Antibody variants against the Bacillus subtilis PTS system fructose-specific EIIA component

The target, the EIIA component: MISVIISGHGDFPIALKESSGMIFGEENNLIAVPFFKGEGIQTLQEKYHQALKDIPEEHEVLFLVDIFGGTPYNAAASFIAEDQRMDMAAGVNLPILLEVLSLREHLALKDLLNNLKAMSQQSFQVCSEHLEKVKTANQDTREDEL

The starting antibody Fv: VH: QVQLQESGPGLVKPSETLSLTCTVSGFFGYGFSYHWVRQAPGKGLEWLGVIFFFGYTGYNTPFTSRLTISVDTSKNQFSLKLSSVTAADTAVYYCARAPKYAADHWGQGTLVTVSS VL: EIVLTQSPDFQSVTPKEKVTITCRASQSVGTSLHWYQQKPDQSPKLLIKHASQSMSGIPSRFSGSGSGTDFTLTINSLEAEDAATYYCQQTRKFPFTFGQGTKLEIK

Folding the sequences together gives this model.
Amino acid sequence: MISVIISGHGDFPIALKESSGMIFGEENNLIAVPFFKGEGIQTLQEKYHQALKDIPEEHEVLFLVDIFGGTPYNAAASFIAEDQRMDMAAGVNLPILLEVLSLREHLALKDLLNNLKAMSQQSFQVCSEHLEKVKTANQDTREDEL
Amino acid sequence: QVQLQESGPGLVKPSETLSLTCTVSGFFGYGFSYHWVRQAPGKGLEWLGVIFFFGYTGYNTPFTSRLTISVDTSKNQFSLKLSSVTAADTAVYYCARAPKYAADHWGQGTLVTVSS
Amino acid sequence: EIVLTQSPDFQSVTPKEKVTITCRASQSVGTSLHWYQQKPDQSPKLLIKHASQSMSGIPSRFSGSGSGTDFTLTINSLEAEDAATYYCQQTRKFPFTFGQGTKLEIK
């Protein structure tokens, strides 16, 4: 079982968790840890430490953070460096969080992260490009039907 | 609301490929899993496999070599291909959508008969 | 693979009686077990999700209980329309599996 810590600037992790609840439903082992203006890396690491106390030792832990190389990332990296059951992905959005929640009961952390890497680009879509694909697909279908 | 509809040929010759499509009306996206389930005449439900919107698939063990499930986001569809069919593959095929794997919406089912 | 064994396979029941259907898993599924009703020539209908959570619009006479390996679907006062086949399904581990089904008929 993989426990998830969402972190990022301001209310981002709280809002992302709430949004995932609207689509996926409420989840246990999903903890939001915000980084607020005026806080430093040490304060955030203390928040991470408190969140980790509530996680069973047999669980793997995945940090999902907003920005690669930002304070939430750098604060978590020291925990991951010292614990093989932990890892982190940066650049989380709602599709990525939903993917994690969907599969975390069925995949080990390493396999989950490999899947996220392979498929994360699909979470970013441009509407005009999608509409053009729909138009082309309908035209090709009609031509094939004679 | 959300509706699912299976489509495809009702008759398939032995050794050929059974191909079905499920068209989803309403929300088709992240946060749900999309399943194929079949039921041979007079028998119980058999889970075939799942696809997620992002393309991850899981297959029931007997089907891992013959079954492909795919998604077409441009058409709001997910599809099933089952190769090398025999009479044992004659069944009603259902597609379903499941939040947290509890399938709350089902297609009406389509009978596929494998016969010469 | 997790095998689900339902009991009974078949039961003929008088209206207004209490009906109990059990589902036993070969290994723990936590609460990742769901109950479906299927009437003749119809698609399955989800009754109870996650062991005990009733779906919206399901009559209050239906309830589910259990966790781990032992689960129960209860119909407190059977109605004629409840004549159907009932399936449990586990979704804890791939491959997902169904029980063999329990057919209820009206005497």

Numbering is sequential along each chain. Antibody residues are marked VH or VL, and unmarked residues belong to the target. The site spans a helical surface carrying Pro95, Leu98, Glu99, Ser102, Leu103 and Met119, the stretch from Phe24 to Glu27, and a loop around His106. Nothing here is measured in a laboratory: structures and outcomes are all computed.

1. VH Lys100, in CDR-H3, touches Phe24 and Gly25, hydrogen-bonds to the Glu26 backbone and forms a salt bridge with Glu27. Is a variant changing VH lysine 100 to isoleucine predicted to bind less or more avidly than the parent sequence, the best design so far? Far less avidly. No reliable pose emerges, perhaps because isoleucine cannot pair with the acidic loop.

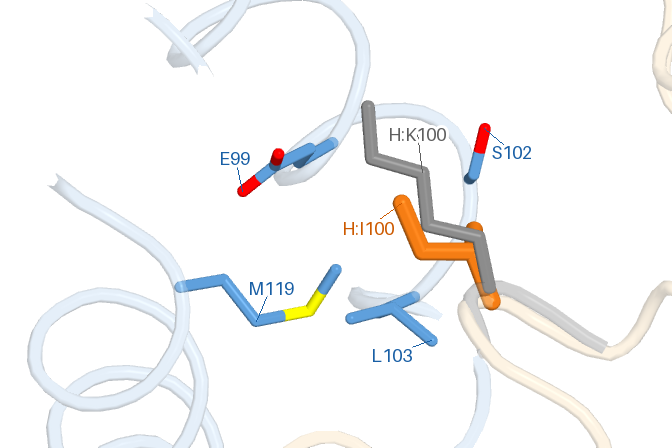
VH lysine 100 to isoleucine, with the old binder overlaid on the new pose, shows the old side chain gray, the new orange and target Glu99, Ser102, Leu103 and Met119 blue. Here and below, any dashes link polar atoms that lie close in one sampled model; the text counts only contacts that most of the models share.

2. Does changing that same salt-bridging VH lysine 100 to leucine sacrifice predicted binding strength? Yes, severely. The antibody again cannot be placed reliably. Two hydrophobic replacements faring alike suggest that lysine's charged tip matters.

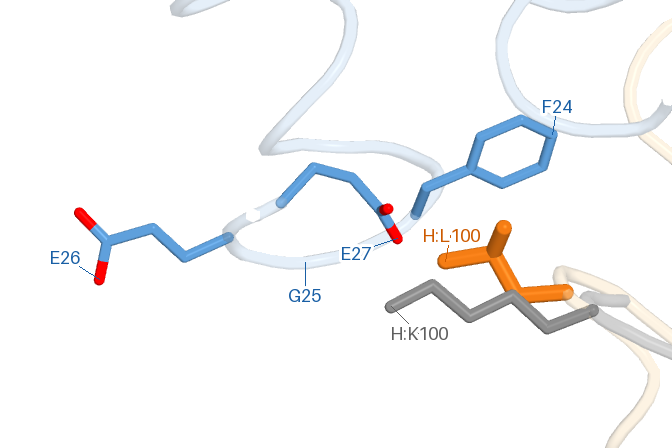
VH lysine 100 to leucine, with Phe24 through Glu27.

3. VH Phe52 rests on Ser102 and Leu103, VH Pro99 has no lasting contact, and the VL Arg92 backbone hydrogen-bonds to His106. Imagine changing VH phenylalanine 52 to tyrosine, VH proline 99 to histidine and VL arginine 92 to lysine. How would predicted affinity compare? It is higher, and this variant becomes the parent sequence. VH Tyr52 keeps the same partners, VL Lys92 only grazes the target, and VH His99 meets Phe24, hydrogen-bonding to its backbone. That bond, which proline cannot donate, may help, but no mutation is isolated here.

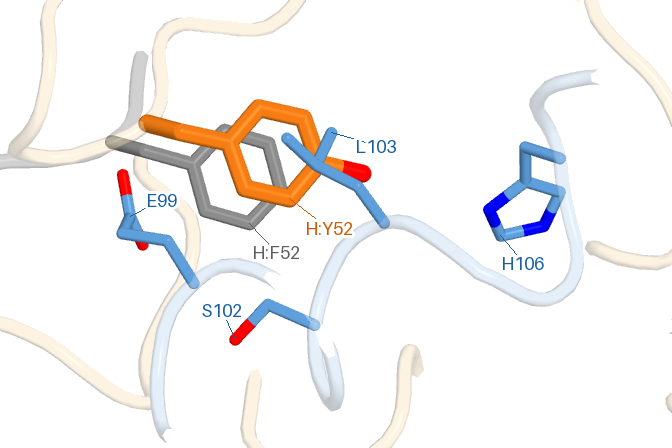
VH phenylalanine 52 to tyrosine, with Ser102 and Leu103.

4. VH Tyr52, in CDR-H2, lies against Ser102 and Leu103. After returning VH tyrosine 52 to phenylalanine, is the antibody expected to bind less or more avidly? About equally avidly, so tyrosine stays. Either ring covers both residues, suggesting that the preceding gain comes from one or both of the other mutations.

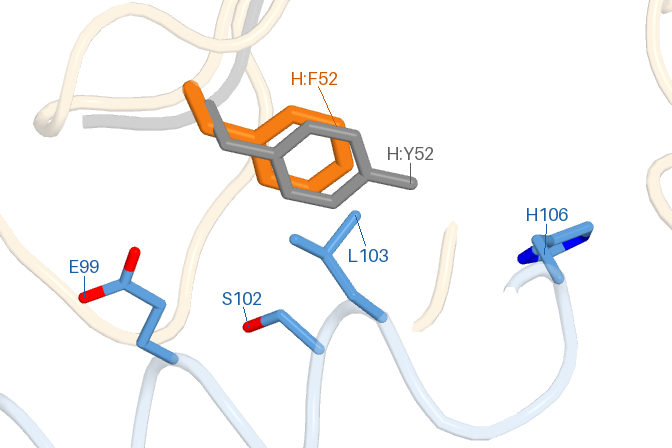
VH tyrosine 52 to phenylalanine, with Ser102 and Leu103.

5. VH Phe53 brushes Glu99 and Gln122, while His106 meets the VL Thr91 backbone and VL Phe96 ring. Does changing VH phenylalanine 53 to threonine, VL threonine 91 to glutamine and VL phenylalanine 96 to glutamine sacrifice predicted strength? Yes, it falls. VH Thr53 still brushes Gln122, but VL Gln91 loses the backbone hydrogen bond and VL Gln96 loses steady contact. A looser hold on His106 may be responsible.

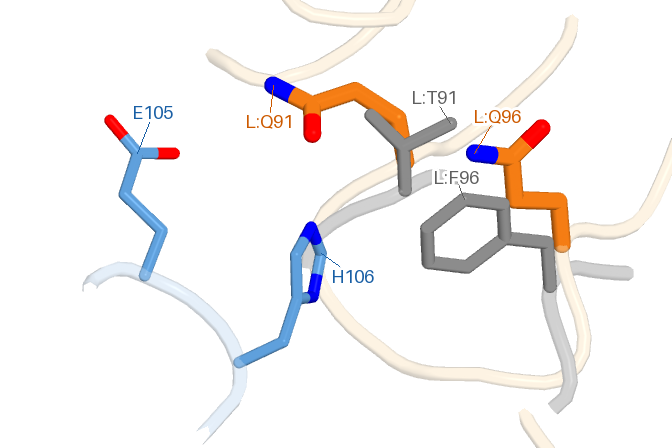
VL threonine 91 and phenylalanine 96 to glutamine, with Glu105 and His106.

6. VH Gly55 grazes Met119, and VL Phe94 leans on His106. Imagine changing VH glycine 55 to tryptophan and VL phenylalanine 94 to leucine. How would modelled affinity compare? It is lower. VL Leu94 still meets His106 and VH Trp55 reaches Ala118, but VH Phe54 trades Glu99 and Met119 for Gln122. The added bulk may displace CDR-H2, though either mutation could contribute.

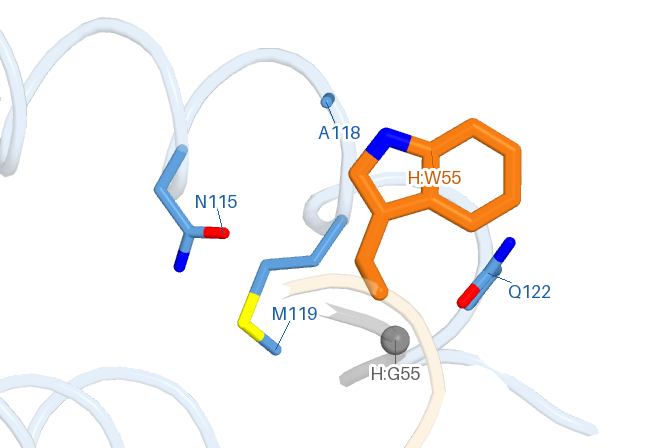
VH glycine 55 to tryptophan, with Ala118 and Met119.

7. VH Phe54, in CDR-H2, contacts Glu99, Leu116 and Met119. Is the VH phenylalanine 54 to glycine variant predicted to bind less or more avidly? More avidly, and it becomes the parent sequence. The glycine backbone hydrogen-bonds to Glu99, and VH Tyr30 gains contact with Met119. Removing the ring probably lets the backbone approach the carboxylate.

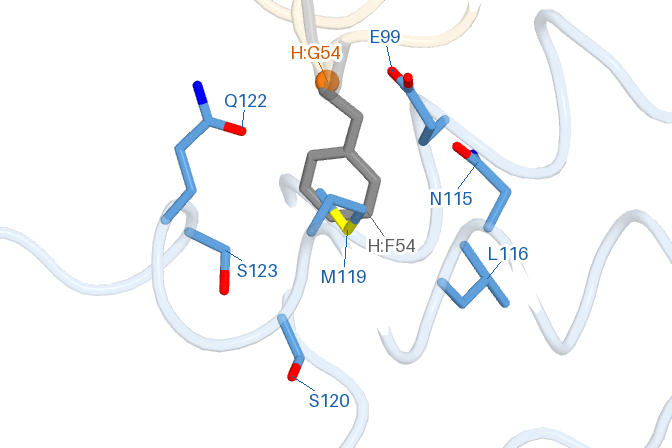
VH phenylalanine 54 to glycine, with Glu99, Leu116 and Met119.

8. VH Tyr30, in CDR-H1, covers Pro95, Leu98 and Met119. Does changing VH tyrosine 30 to valine sacrifice predicted strength? Yes, a great deal. Valine retains Pro95 and Leu98 but misses Met119, and seems too short to span this hydrophobic patch.

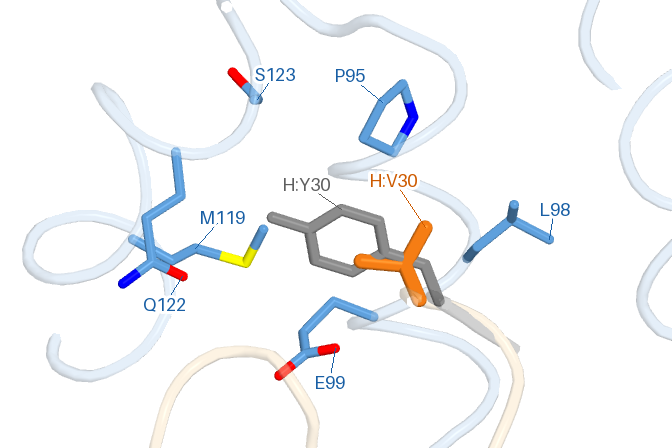
VH tyrosine 30 to valine, with Pro95, Leu98 and Met119.

9. Imagine changing VH tyrosine 30 to threonine, on that same patch, and VH lysine 100 to tyrosine, at the Glu27 salt bridge. How would computed affinity compare? It is far lower. There is no trustworthy pose to inspect, but the result agrees with the separate losses at these positions.

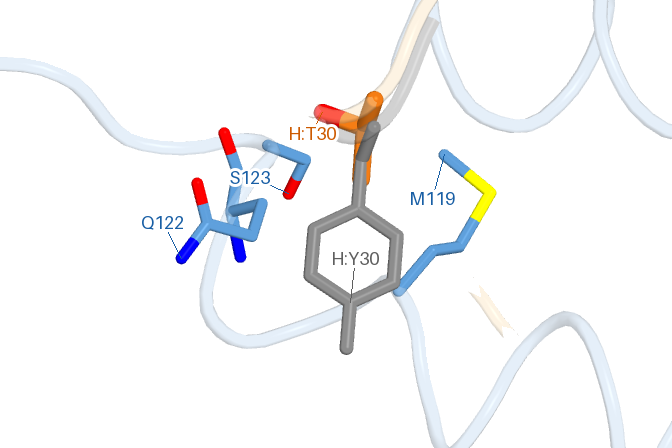
VH tyrosine 30 to threonine, with Met119, Gln122 and Ser123, the old binder overlaid on the new pose.

10. VH Phe32 skims Ile23 and Ser102, and VL Phe94 contacts His106. After changing VH phenylalanine 32 to methionine and VL phenylalanine 94 to alanine, is predicted binding less or more avid? About equally avid, and the parent sequence stays. Methionine skims the same residues, while alanine loses steady contact with His106. Neither ring appears essential.

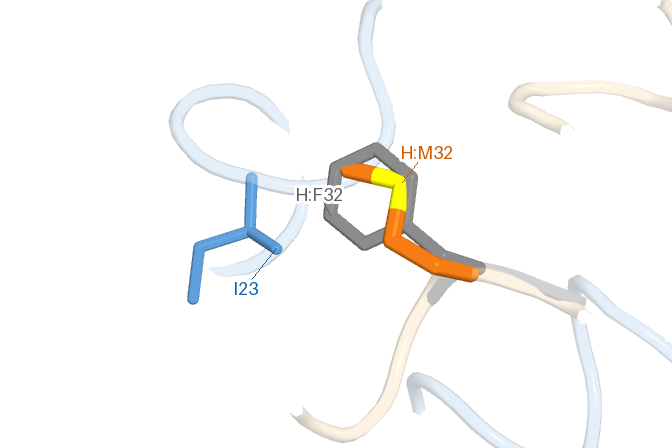
VH phenylalanine 32 to methionine, with Ile23.

11. VH Tyr30 covers the hydrophobic patch, VH Tyr56 touches Leu103, Leu107 and Asn115, and the VL Lys92 backbone bonds to His106. Does changing VH tyrosine 30 to glutamine, VH tyrosine 56 to leucine and VL lysine 92 to glutamine sacrifice predicted strength? Yes, heavily. The latter two keep their partners, whereas VH Gln30 exchanges Met119 for Glu99, and CDR-H3 loses some packing. A polar amide on the patch is a plausible cause, though not isolated.

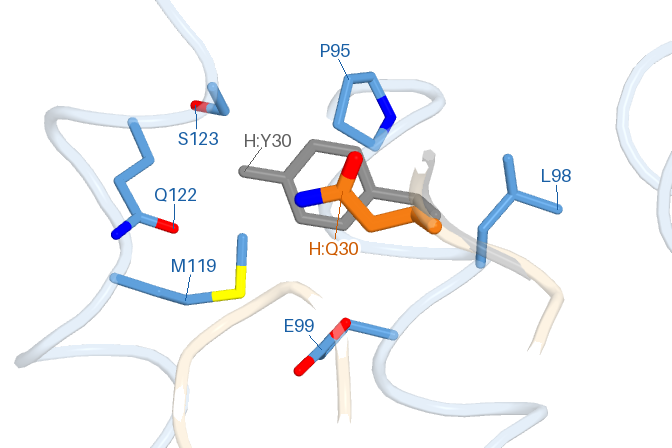
VH tyrosine 30 to glutamine, with Pro95, Leu98, Glu99 and Met119.

12. VH Gly31 lightly touches Phe24, Leu98 and Ser102, and VH Tyr56 rests on Leu103, Leu107 and Asn115. Imagine changing VH glycine 31 to leucine and VH tyrosine 56 to glutamine. How would predicted affinity compare? It is far lower. Without a dependable pose, crowding at VH 31 and lost hydrophobic cover at VH 56 remain guesses.

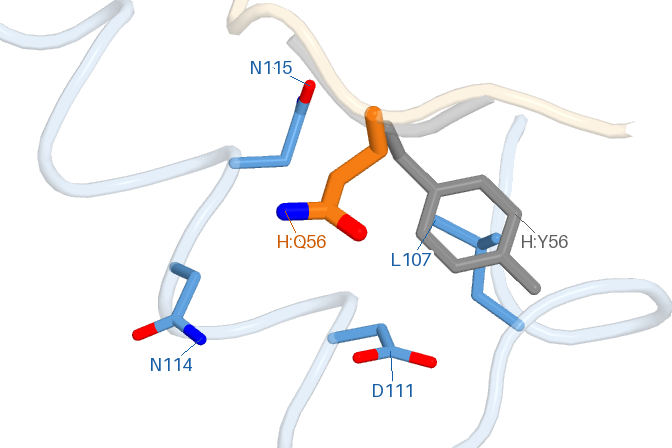
VH tyrosine 56 to glutamine, with Leu107 and Asn115, the old binder overlaid on the new pose.

13. VH Tyr30 and VH Gly31 both border Leu98, and the VL Thr91 backbone bonds to His106. After changing VH tyrosine 30 to phenylalanine, VH glycine 31 to glutamine and VL threonine 91 to asparagine, is modelled binding less or more avid? Far less avid. VH Phe30 still covers the patch and VH Gln31 meets Ile23 and Leu98, but the backbone bonds from VH 54 to Glu99 and VL 91 to His106 disappear. Those losses may outweigh the added packing.

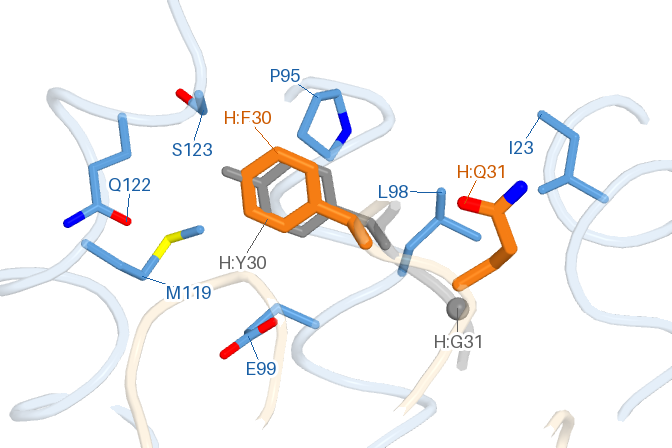
VH tyrosine 30 to phenylalanine and glycine 31 to glutamine, with Ile23, Leu98 and Met119.

14. VH Phe27, in CDR-H1, has no stable target partner. Does changing VH phenylalanine 27 to tyrosine sacrifice predicted strength? No, strength is roughly preserved, and the parent sequence stays. Tyrosine reaches Ile23 and the VH Gly31 backbone bonds to Ser102, without evident benefit.

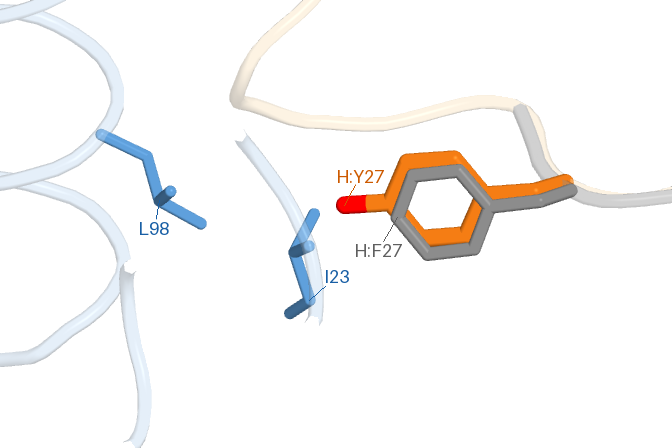
VH phenylalanine 27 to tyrosine, with Ile23 and Leu98.

15. VH Tyr101 bonds to the Ser102 backbone and lies against Ser102, Glu105 and His106; the VL Thr91 backbone bonds to His106. Imagine changing VH tyrosine 101 to arginine and VL threonine 91 to arginine. How would predicted affinity compare? It is comparable, and neither mutation is kept. VH Arg101 forms a salt bridge with Glu105, while VL Arg91 merely brushes His106. The charge pair may offset the lost hydrogen bonds.

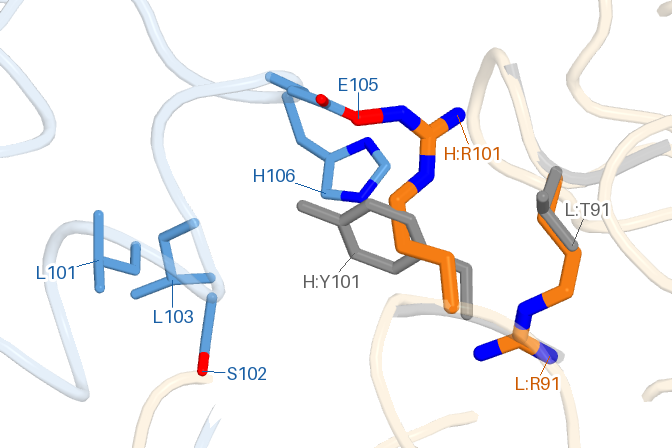
VH tyrosine 101 and VL threonine 91 to arginine, with Glu105 and His106.

16. VH Phe32 skims Ile23 and Ser102, VH Tyr101 meets Ser102, Glu105 and His106, and VL Thr31 has no lasting contact. After changing VH phenylalanine 32 to glycine, VH tyrosine 101 to asparagine and VL threonine 31 to serine, is predicted binding less or more avid? About equally avid, so the parent sequence stands. Of the new residues, only VH Asn101 engages the target steadily, and its hydrogen bond to His106 may compensate for lost packing.

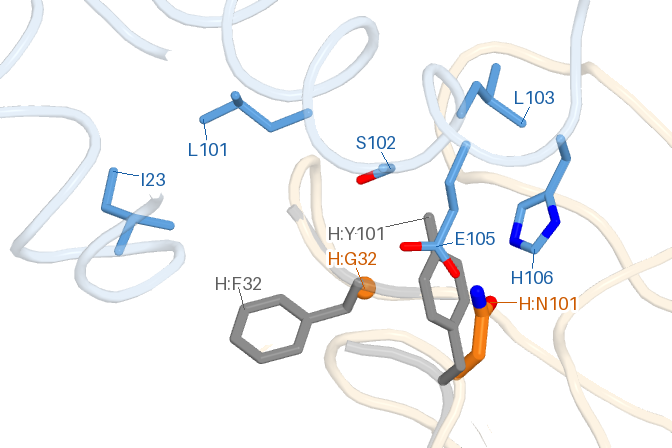
VH tyrosine 101 to asparagine and phenylalanine 32 to glycine, with Ile23 and His106.

17. Does changing VH tyrosine 30 to aspartate, over Pro95, Leu98 and Met119, sacrifice predicted strength? Yes, greatly. Aspartate misses Met119 and sits close to Glu99, so charge repulsion probably compounds the loss of the ring.

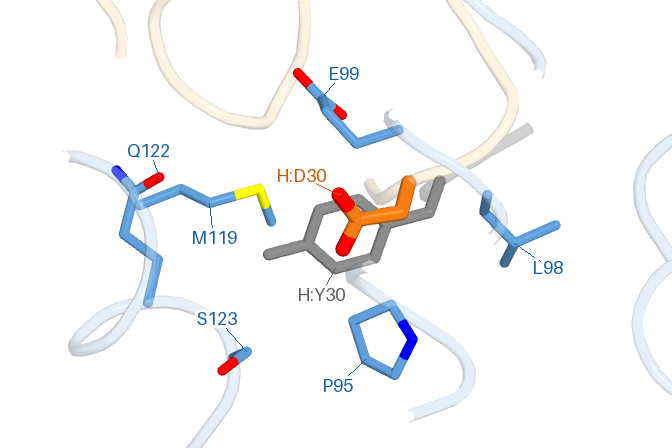
VH tyrosine 30 to aspartate, with Glu99 and Met119.

18. VH Tyr34, in CDR-H1, makes no persistent target contact, while VH Tyr101 meets Ser102, Glu105 and His106. Imagine changing VH tyrosine 34 to tryptophan and VH tyrosine 101 to asparagine. How would predicted affinity compare? It is slightly higher, and both mutations enter the parent sequence. VH Asn101 again bonds to His106, and VH Trp34 finds no steady target partner. The contacts do not explain this small gain.

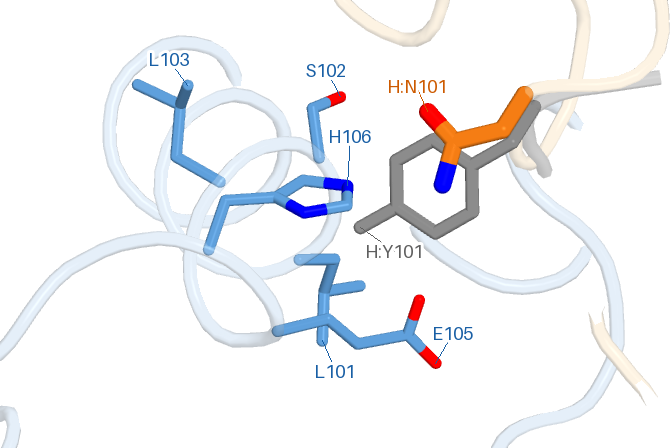
VH tyrosine 101 to asparagine, with Ser102, Glu105 and His106.

19. VL Thr31, in CDR-L1, lacks a regular target partner. Is the VL threonine 31 to isoleucine variant expected to bind less or more avidly? About equally avidly, and threonine stays. Isoleucine finds no partner either, which probably explains the indifference.

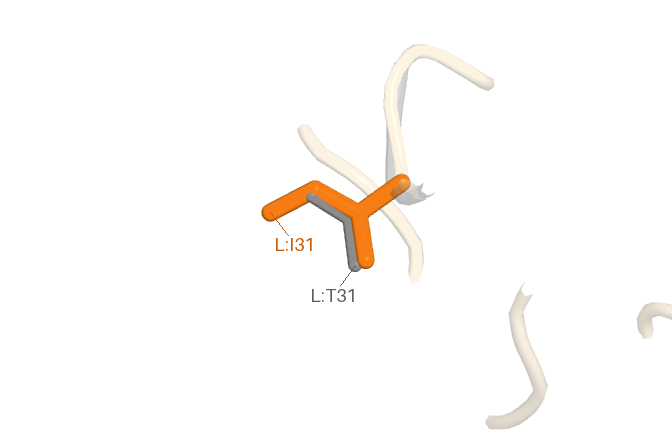
VL threonine 31 to isoleucine, with no target residue near enough to draw.

The best design is variant 18, predicted to bind far better than the start, in a confidently modelled pose. It carries VH Trp34, Tyr52, Gly54, His99 and Asn101, plus VL Lys92: VH: QVQLQESGPGLVKPSETLSLTCTVSGFFGYGFSWHWVRQAPGKGLEWLGVIYFGGYTGYNTPFTSRLTISVDTSKNQFSLKLSSVTAADTAVYYCARAHKNAADHWGQGTLVTVSS VL: EIVLTQSPDFQSVTPKEKVTITCRASQSVGTSLHWYQQKPDQSPKLLIKHASQSMSGIPSRFSGSGSGTDFTLTINSLEAEDAATYYCQQTKKFPFTFGQGTKLEIK

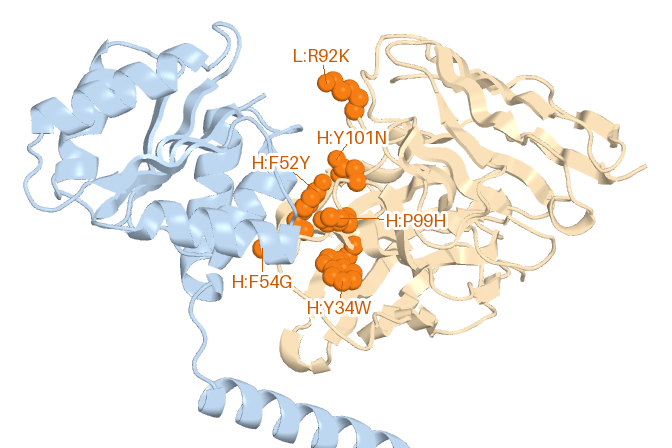
The final complex, with the target pale blue, the antibody pale orange and side chains differing from the start as orange spheres.

Against this target, the predictions favor a large aromatic side chain at VH 30, with tyrosine best supported, across Pro95, Leu98 and Met119, and a positively charged lysine at VH 100 beside Glu27. In CDR-H2 they favor tyrosine or phenylalanine at VH 52, glycine at VH 54 to offer its backbone to Glu99, and probably a hydrophobic side chain at VH 56 over Leu103 and Leu107. VH His99 supplies a bond to the Phe24 backbone. His106 is held by VH Asn101, the VL Lys92 backbone, VL Phe94 and VL Phe96, although VH 101 and VL 94 tolerate alternatives.

The predictions argue against small, acidic or amide side chains at VH 30 and hydrophobic replacements at VH 100. Less certainly, because these mutations come in combinations, they also discourage bulk at VH 31 or VH 55 and glutamines at VL 91 and VL 96.